Substitutions in an antibody Fv against a plasmid stabilization protein

The target is a plasmid stabilization protein from Geoalkalibacter subterraneus: MAHRIVWSPQALSDVEGIAEYIEQDSPFYARTVVARIVAATRNLVQFPMTGRVVPEMRDFAFREVFAFNYRIIYQVEETVVTIVAVVHGKRLLDTGCDE

The starting antibody Fv is: VH: QVQLQESGPGLVKPSETLSLTCTVSGGSISSSNYEWGWIRQPPGKGLEWIGSILSSGITFYNPSLKSRVTISVDTSKNQFSLKMNSMTAADTAVYYCARVDESTTRRSGRQVYDYFSYWGQGTLVTVSS VL: QSALTQPPSVSGAPGQRVAISCTGSSADNRVFRRIHWYQQLPRTAPKLLIYGNSNRPSGVPDRFSGSQSGTSASLVITGLQPEDEADYFCQSWELLQLAYVFGTGTKVTVL

Folding the sequences together gives this model.
Amino acid sequence: MAHRIVWSPQALSDVEGIAEYIEQDSPFYARTVVARIVAATRNLVQFPMTGRVVPEMRDFAFREVFAFNYRIIYQVEETVVTIVAVVHGKRLLDTGCDE
Amino acid sequence: QVQLQESGPGLVKPSETLSLTCTVSGGSISSSNYEWGWIRQPPGKGLEWIGSILSSGITFYNPSLKSRVTISVDTSKNQFSLKMNSMTAADTAVYYCARVDESTTRRSGRQVYDYFSYWGQGTLVTVSS
Amino acid sequence: QSALTQPPSVSGAPGQRVAISCTGSSADNRVFRRIHWYQQLPRTAPKLLIYGNSNRPSGVPDRFSGSQSGTSASLVITGLQPEDEADYFCQSWELLQLAYVFGTGTKVTVL
Repeated sequence: MAHRIVWSPQALSDVEGIAEYIEQDSPFYARTVVARIVAATRNLVQFPMTGRVVPEMRDFAFREVFAFNYRIIYQVEETVVTIVAVVHGKRLLDTGCDE
Repeated sequence: QVQLQESGPGLVKPSETLSLTCTVSGGSISSSNYEWGWIRQPPGKGLEWIGSILSSGITFYNPSLKSRVTISVDTSKNQFSLKMNSMTAADTAVYYCARVDESTTRRSGRQVYDYFSYWGQGTLVTVSS
Repeated sequence: QSALTQPPSVSGAPGQRVAISCTGSSADNRVFRRIHWYQQLPRTAPKLLIYGNSNRPSGVPDRFSGSQSGTSASLVITGLQPEDEADYFCQSWELLQLAYVFGTGTKVTVL
């Protein structure tokens, strides 16, 4: 059964912020980055378990896939995949971990 | 000053392929700072973006049309082109070519680049038996 | 269909103020970036009127102004002139669809 993709307000804000940041130097490259992020999430409709568990969160409900150096963090439910955050790969999630 | 002019057939039969060309004058199509787009307007109706091509060759297409649209560039003729397969009566429209300029707001350093600053005159394409 | 909704028409007498709204859909996964406005006189191509929500290109009179708040944008014409009778379209880039979206269009009538 295919899942529906839902974007959290935080994840939408993350993608908008990534686009704004990149377009300061390369407006057309910002579109390419957003395109790759969106494409990476489309595979989750049919294959929601394809991402790996997020290593620093200690909660197996959260998984991640990648677009360039961006981590796309998502949570799988019975019929819904929720995109919860999109962060740069060098940045840890705000879970209290120092790394 | 850059000018854009559409050319191509005014009449296309159903199921056939539309082929339009936009000739650019007063500037080079191979410049790295421009996006070249196609937009259409059915008679008496609103505007619909079809697709664009960047100087790098990267294309972006309207998701609702992507399966039957191809946009390409011929730098030797300073032209870019639209091909649209499987035309139907619903595709009858005025077709425009247009250019998106990269621009910056000098005060903030922020770039604004997702608007069409130059348009061709438009060419009516009718799809009829 | 178009996710940017405008009133079909507005009207005003010469010298008056008219405003045209442009409202983005609140459906999930829709993010509209900055709003641009175009004026389309009869039988002509659209002409850029406002870009980046509120910026006027050279040659556009200062009686045209734009603003944006939340999912809604507005084009305001003060001191309405007979030559302002035209169709007006808003336009944005929808972030996740990677697509330009034009508003439904507004006909301005000068009484």

The site is largely helical, with an acidic stretch (Glu16, Glu20, Glu23), a nonpolar patch (Leu12, Val15, Val34, Ala35, Val38), and a group formed by Pro27, Phe28 and Arg31. Antibody residues are marked HC (heavy chain) or LC (light chain) and numbered sequentially along each chain; unmarked residues belong to the target.

All structures and effects on binding are computed from models of the interface, not measured. Each trial is compared with the template, the best design so far, which is initially the starting Fv.

Trial 1, HC Q111K/LC R33L, ranks far worse than the template. LC Arg33 in CDR-L1 forms salt bridges with Glu20 and Glu23, while HC Gln111 in CDR-H3 only grazes Glu23 and Gln24. The variant cannot be placed reliably on the target. Leucine's inability to pair with carboxylates is a plausible cause, but the two substitutions are not tested separately.

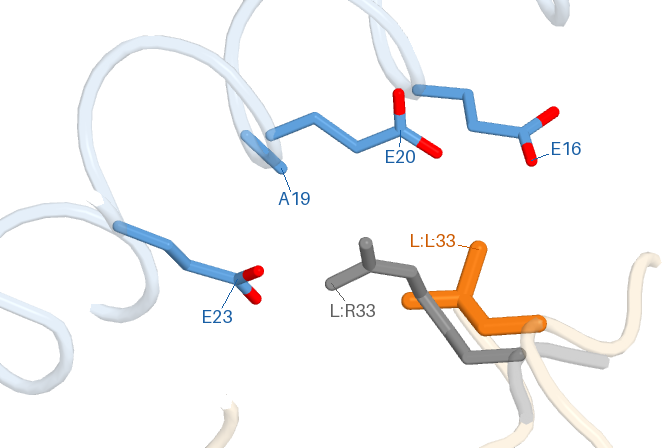
LC R33L near Glu16, Glu20 and Glu23, with the old side chain gray, the new one orange and target residues blue. Each close-up shows one of several predicted models, with close polar atoms joined by dashes; only those that persist from model to model count as bonds in the text.

In trial 2, LC V31D is predicted to impair binding severely. LC Val31 in CDR-L1 rests against Leu12, and with aspartate no dependable model of the complex emerges. A carboxylate probably fits poorly beside a leucine, particularly with the acidic Glu16 nearby.

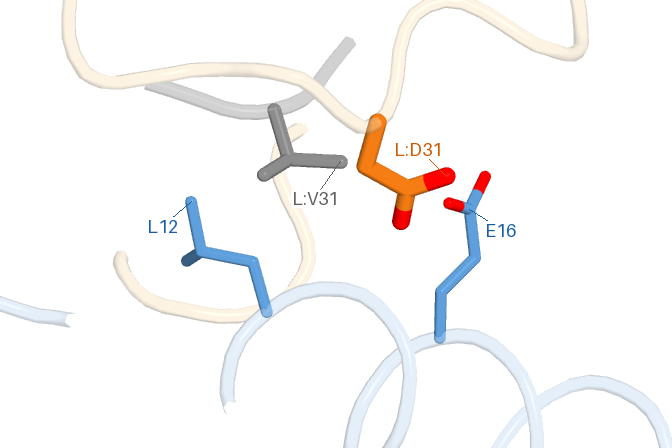
LC V31D near Leu12 and Glu16, with the variant laid onto the template's pose.

Trial 3 introduces HC E35K, and predicted affinity is much lower. HC Glu35 in CDR-H1 lies against Phe28 and forms a salt bridge with Arg31. The variant's position is uncertain, but reversing the charge would be expected to replace that attraction with repulsion.

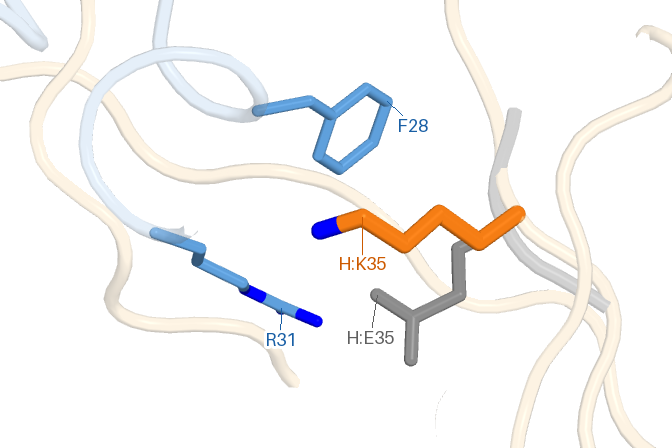
HC E35K near Phe28 and Arg31, with the variant superimposed on the template's pose.

The substitution in trial 4, HC Y113L, is expected to reduce affinity. HC Tyr113 in CDR-H3 contacts Glu23, Pro27, Phe28 and Arg31, and hydrogen bonds to Glu23 and the Pro27 backbone. Leucine yields no reliable placement. It has neither the broad ring nor the hydroxyl, so it presumably cannot supply the same combination of packing and polar contact.

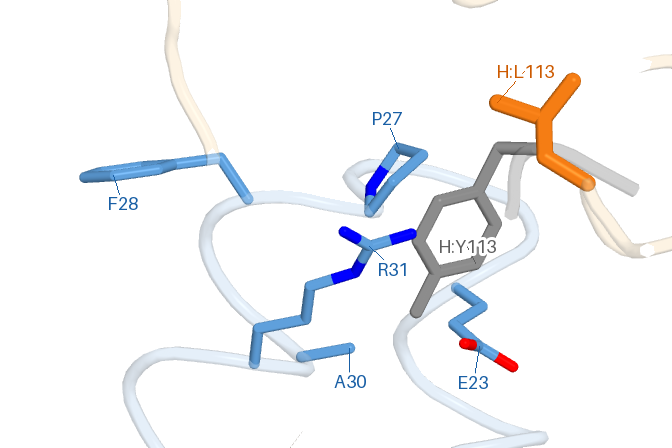
HC Y113L among Glu23, Pro27, Phe28 and Arg31.

In trial 5, HC D114E ranks far worse. HC Asp114 in CDR-H3 makes only marginal contact with Arg31, yet lengthening it by a methylene group leaves the binding mode unresolved. The contacts do not explain so large an effect; the shorter side chain may help shape the loop.

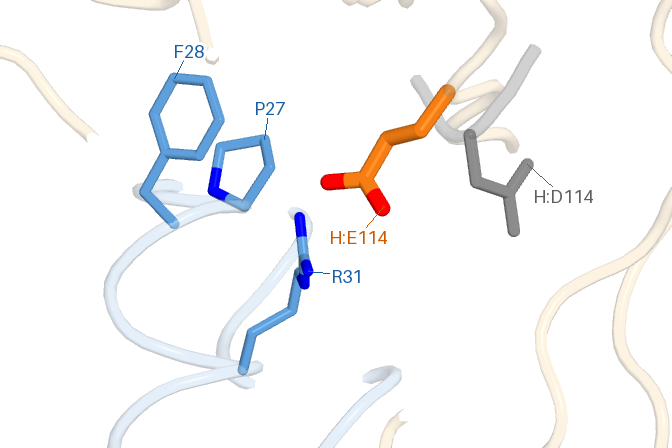
HC D114E near Pro27, Phe28 and Arg31.

Trial 6, HC L54K, is predicted to be harmful. HC Leu54 in CDR-H2 packs against Phe28, whereas the lysine variant has no well-defined orientation on the target. A flexible, charged side chain is probably a poorer cover for this aromatic ring than leucine.

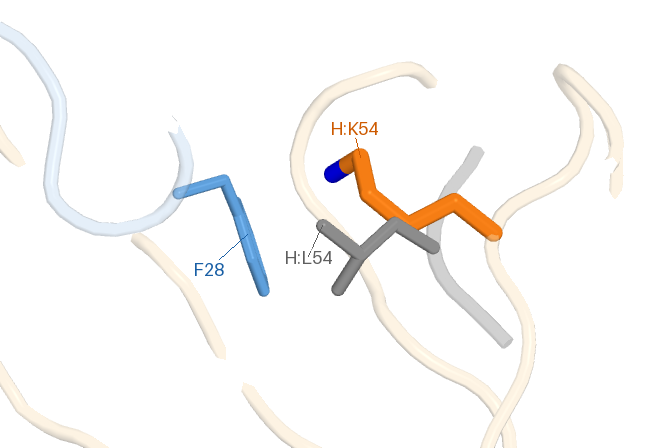
HC L54K beside Phe28.

With HC L54I/LC R34F in trial 7, predicted affinity is far lower. Isoleucine keeps HC position 54 nonpolar but moves the branch point of the side chain facing Phe28. Phenylalanine cannot preserve the salt bridge from LC Arg34 in CDR-L1 to Glu23. The complex is not modelled with confidence, and either substitution, or both, could be responsible.

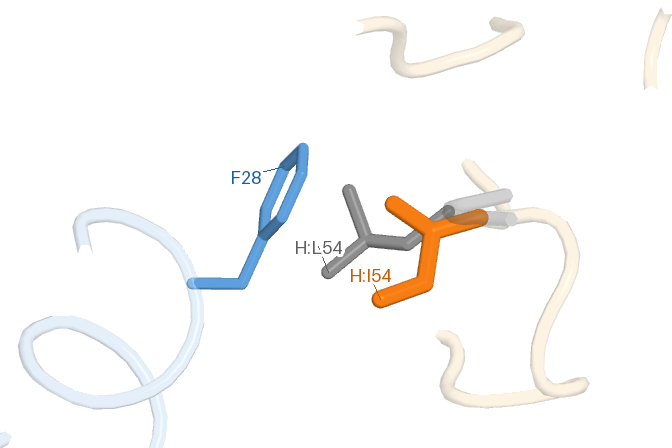
HC L54I beside Phe28.

Trial 8 makes LC N29I, which ranks worse. LC Asn29 in CDR-L1 hydrogen bonds to the backbone of Ile5 and Trp7 and also lies against Trp7. No trustworthy arrangement is found for the variant. An isoleucine side chain cannot form hydrogen bonds, which may account for the loss.

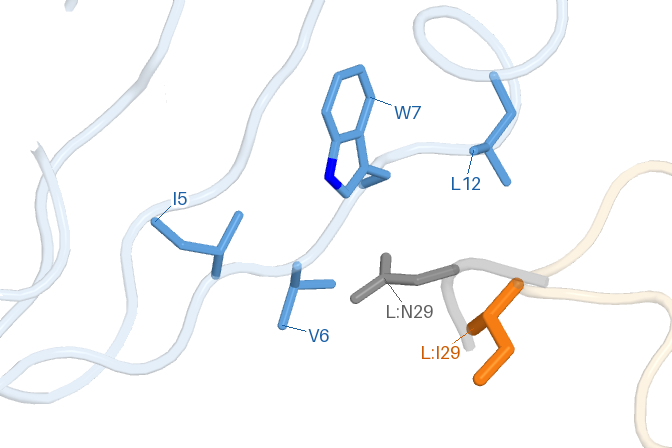
LC N29I near Ile5, Trp7 and Leu12, with the variant placed on the template's pose.

In trial 9, HC S103Y/LC L95R is predicted to improve binding. LC Leu95 in CDR-L3 packs against Val15, Glu16 and Val34. The arginine instead lies along Glu16 and Ala19 and forms salt bridges with Glu16 and Glu23. LC Leu96 gains contact with Val15, while LC Asn29 loses its hold on Trp7 and LC Val31 leaves Leu12.

HC position 103 in CDR-H3 has no consistent target contact as either serine or tyrosine. The contacts suggest that a long, positive side chain suits the acidic stretch, although an indirect contribution from the tyrosine cannot be excluded. Both substitutions enter the template.

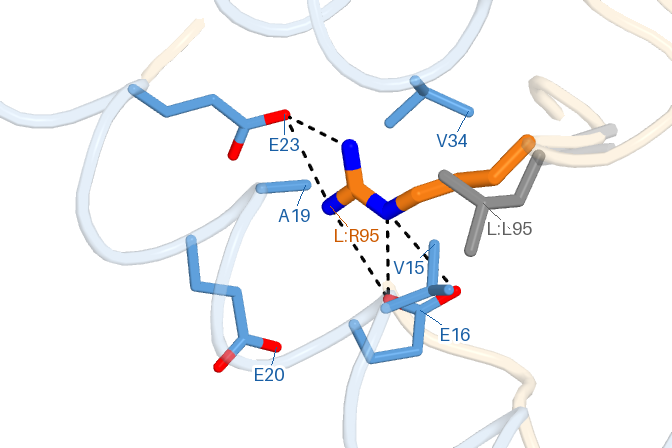
LC L95R among Val15, Glu16, Ala19, Glu20, Glu23 and Val34.

Trial 10, LC L98A, is expected to reduce affinity greatly. LC Leu98 in CDR-L3 covers Val34 and Ala35, and the alanine variant has no convincing fit to the target. A lone methyl group is probably too short to reach and bury this part of the nonpolar patch.

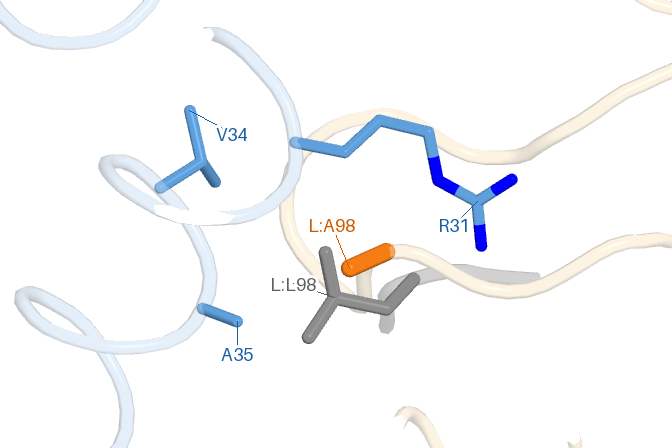
LC L98A near Arg31, Val34 and Ala35.

In trial 11, HC E35P/R106H ranks far below the template. Proline removes the carboxylate that pairs with Arg31 and may distort the backbone. Histidine, mostly neutral, replaces HC Arg106 in CDR-H3, which forms a salt bridge with Asp25. The resulting complex is uncertain. Trial 3 makes HC position 35 a likely contributor, but the effects cannot be separated here.

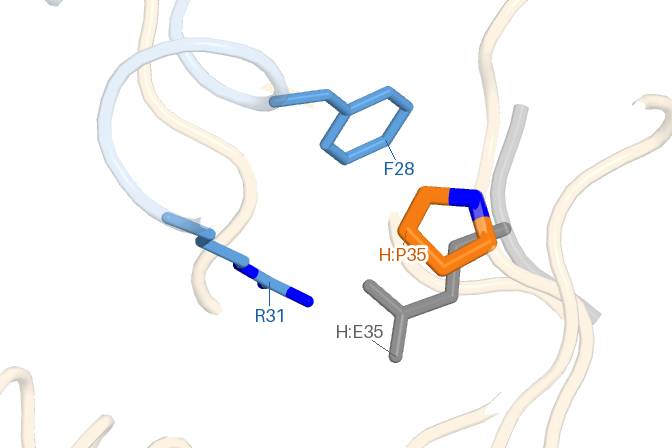
HC E35P near Phe28 and Arg31, with the variant overlaid on the template's pose.

Trial 12 combines HC V112N/LC R95Y and is predicted to be very harmful. HC Val112 in CDR-H3 packs against Glu23 and Pro27, and asparagine makes that position polar. Tyrosine lacks the charge with which LC Arg95 engages Glu16 and Glu23. With no reliable model of the complex and both sets of contacts at risk, neither substitution can be singled out.

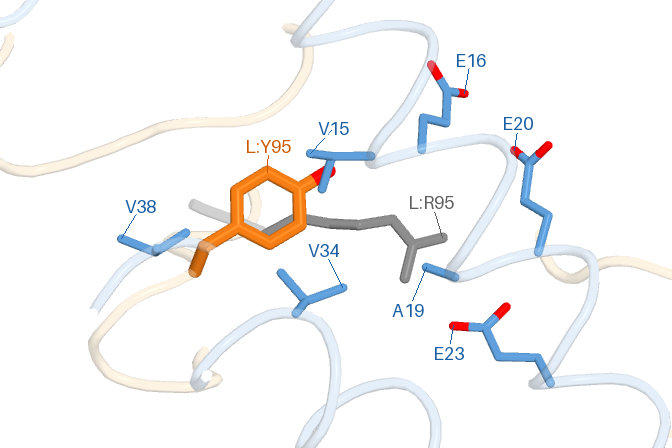
LC R95Y near Glu16, Ala19, Glu23 and Val34.

In trial 13, HC Y34F is predicted to be harmless, ranking about level with the template. Either ring at this CDR-H1 position only brushes Phe28, so the hydroxyl appears to contribute little. A hydrogen bond appears between HC Glu102 and Ser26 without a clear benefit, and the template keeps its tyrosine.

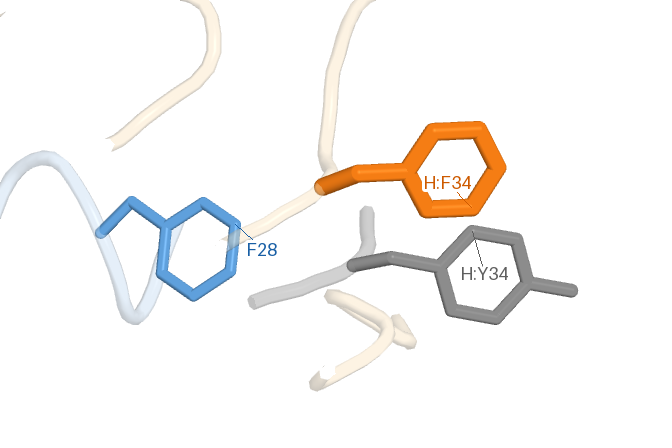
HC Y34F beside Phe28.

Trial 14, HC E35F/LC R95Y, ranks far worse. The Fv is modelled in a different pose: HC Phe35 lies against Pro9, and LC Tyr95 against Gln10, Val84, Leu93 and Asp94. The original residues' salt bridges to Arg31, Glu16 and Glu23 are gone. Losing these charge pairs may leave too little to hold the original orientation, and the new aromatic contacts evidently do not compensate.

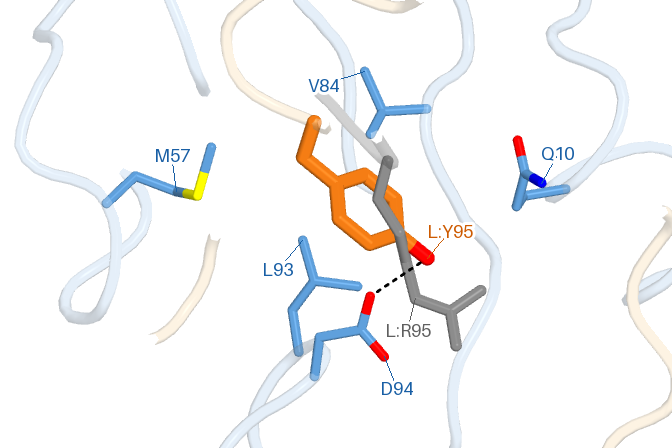
LC R95Y near Gln10, Val84, Leu93 and Asp94, with the template laid onto the new pose.

For HC L54S in trial 15, predicted affinity is lower. Leucine covers Phe28, but the small, polar serine makes no lasting contact with the target. Together with the lysine result, this suggests a need for nonpolar bulk. Whether isoleucine would serve remains open, because it appears only alongside another substitution.

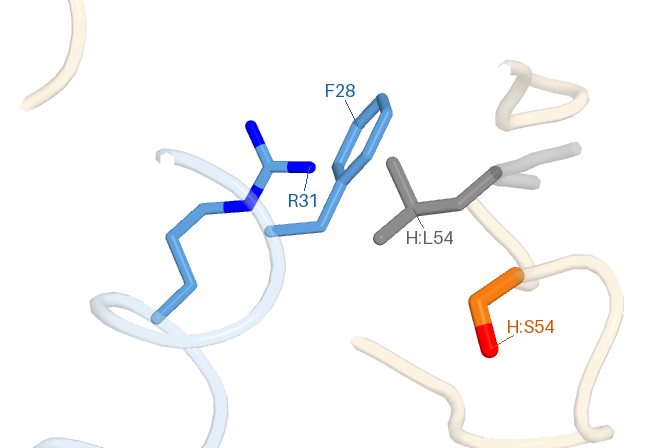
HC L54S near Phe28 and Arg31.

In trial 16, HC R106E is expected to enhance affinity greatly. The salt bridge from HC Arg106 to Asp25 disappears, and the glutamate has no consistent target contact. The gains lie elsewhere in CDR-H3: HC Glu102 packs against Ser26 and hydrogen bonds to it, and HC Arg110 hydrogen bonds to the Gln24 backbone.

The loop may settle into a better fit, although the Ser26 hydrogen bond also appears in trial 13 without improving the rank. The contacts thus explain the result only in part. The substitution is carried forward.

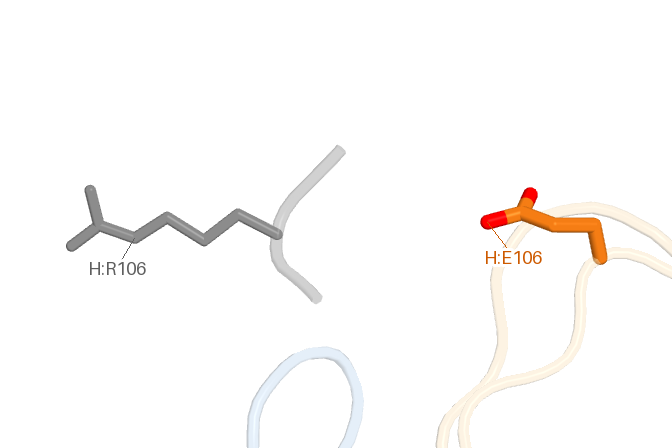
HC R106E, with the template laid onto the new pose and no target residue close enough to be drawn.

The best design overall carries HC S103Y/R106E and LC L95R. It ranks far better than the starting Fv, and its interface is predicted with moderate confidence.

Its sequence is: VH: QVQLQESGPGLVKPSETLSLTCTVSGGSISSSNYEWGWIRQPPGKGLEWIGSILSSGITFYNPSLKSRVTISVDTSKNQFSLKMNSMTAADTAVYYCARVDEYTTERSGRQVYDYFSYWGQGTLVTVSS VL: QSALTQPPSVSGAPGQRVAISCTGSSADNRVFRRIHWYQQLPRTAPKLLIYGNSNRPSGVPDRFSGSQSGTSASLVITGLQPEDEADYFCQSWERLQLAYVFGTGTKVTVL

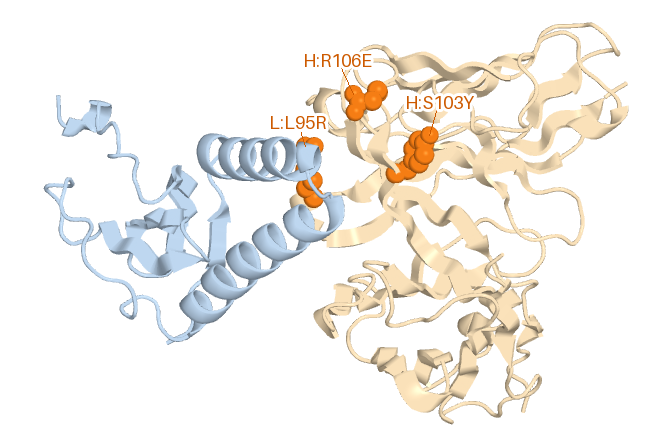
The whole final complex, with the target pale blue, the Fv pale orange and side chains that differ from the start as orange spheres.

The predictions favor a binder that matches the target's charges locally. The acidic stretch calls for long, positive side chains: LC Arg95 pairs with Glu16 and Glu23, and LC Arg34 with Glu23, while HC Arg110 meets Asp25 farther along. Arg31 calls for carboxylates, supplied in the best design by HC Glu35 and HC Asp114, with a hydrogen bond from LC Tyr100 and packing from LC Trp93 and HC Phe60.

The nonpolar surfaces favor substantial aliphatic side chains: HC Leu54 on Phe28, HC Val112 on Pro27, LC Leu96 on Leu12 and Val15, and LC Leu98 on Val34 and Ala35. Of these, only HC Leu54 and LC Leu98 are tested alone. At HC position 106, glutamate is preferred to arginine, apparently through an indirect effect.

The predictions argue against removing the charge of HC Glu35 or LC Arg95, lengthening HC Asp114, shrinking LC Leu98, or placing lysine or serine at HC position 54. They also disfavor HC Y113L, LC N29I and LC V31D in the starting Fv, although those positions are not among the main contacts of the best design.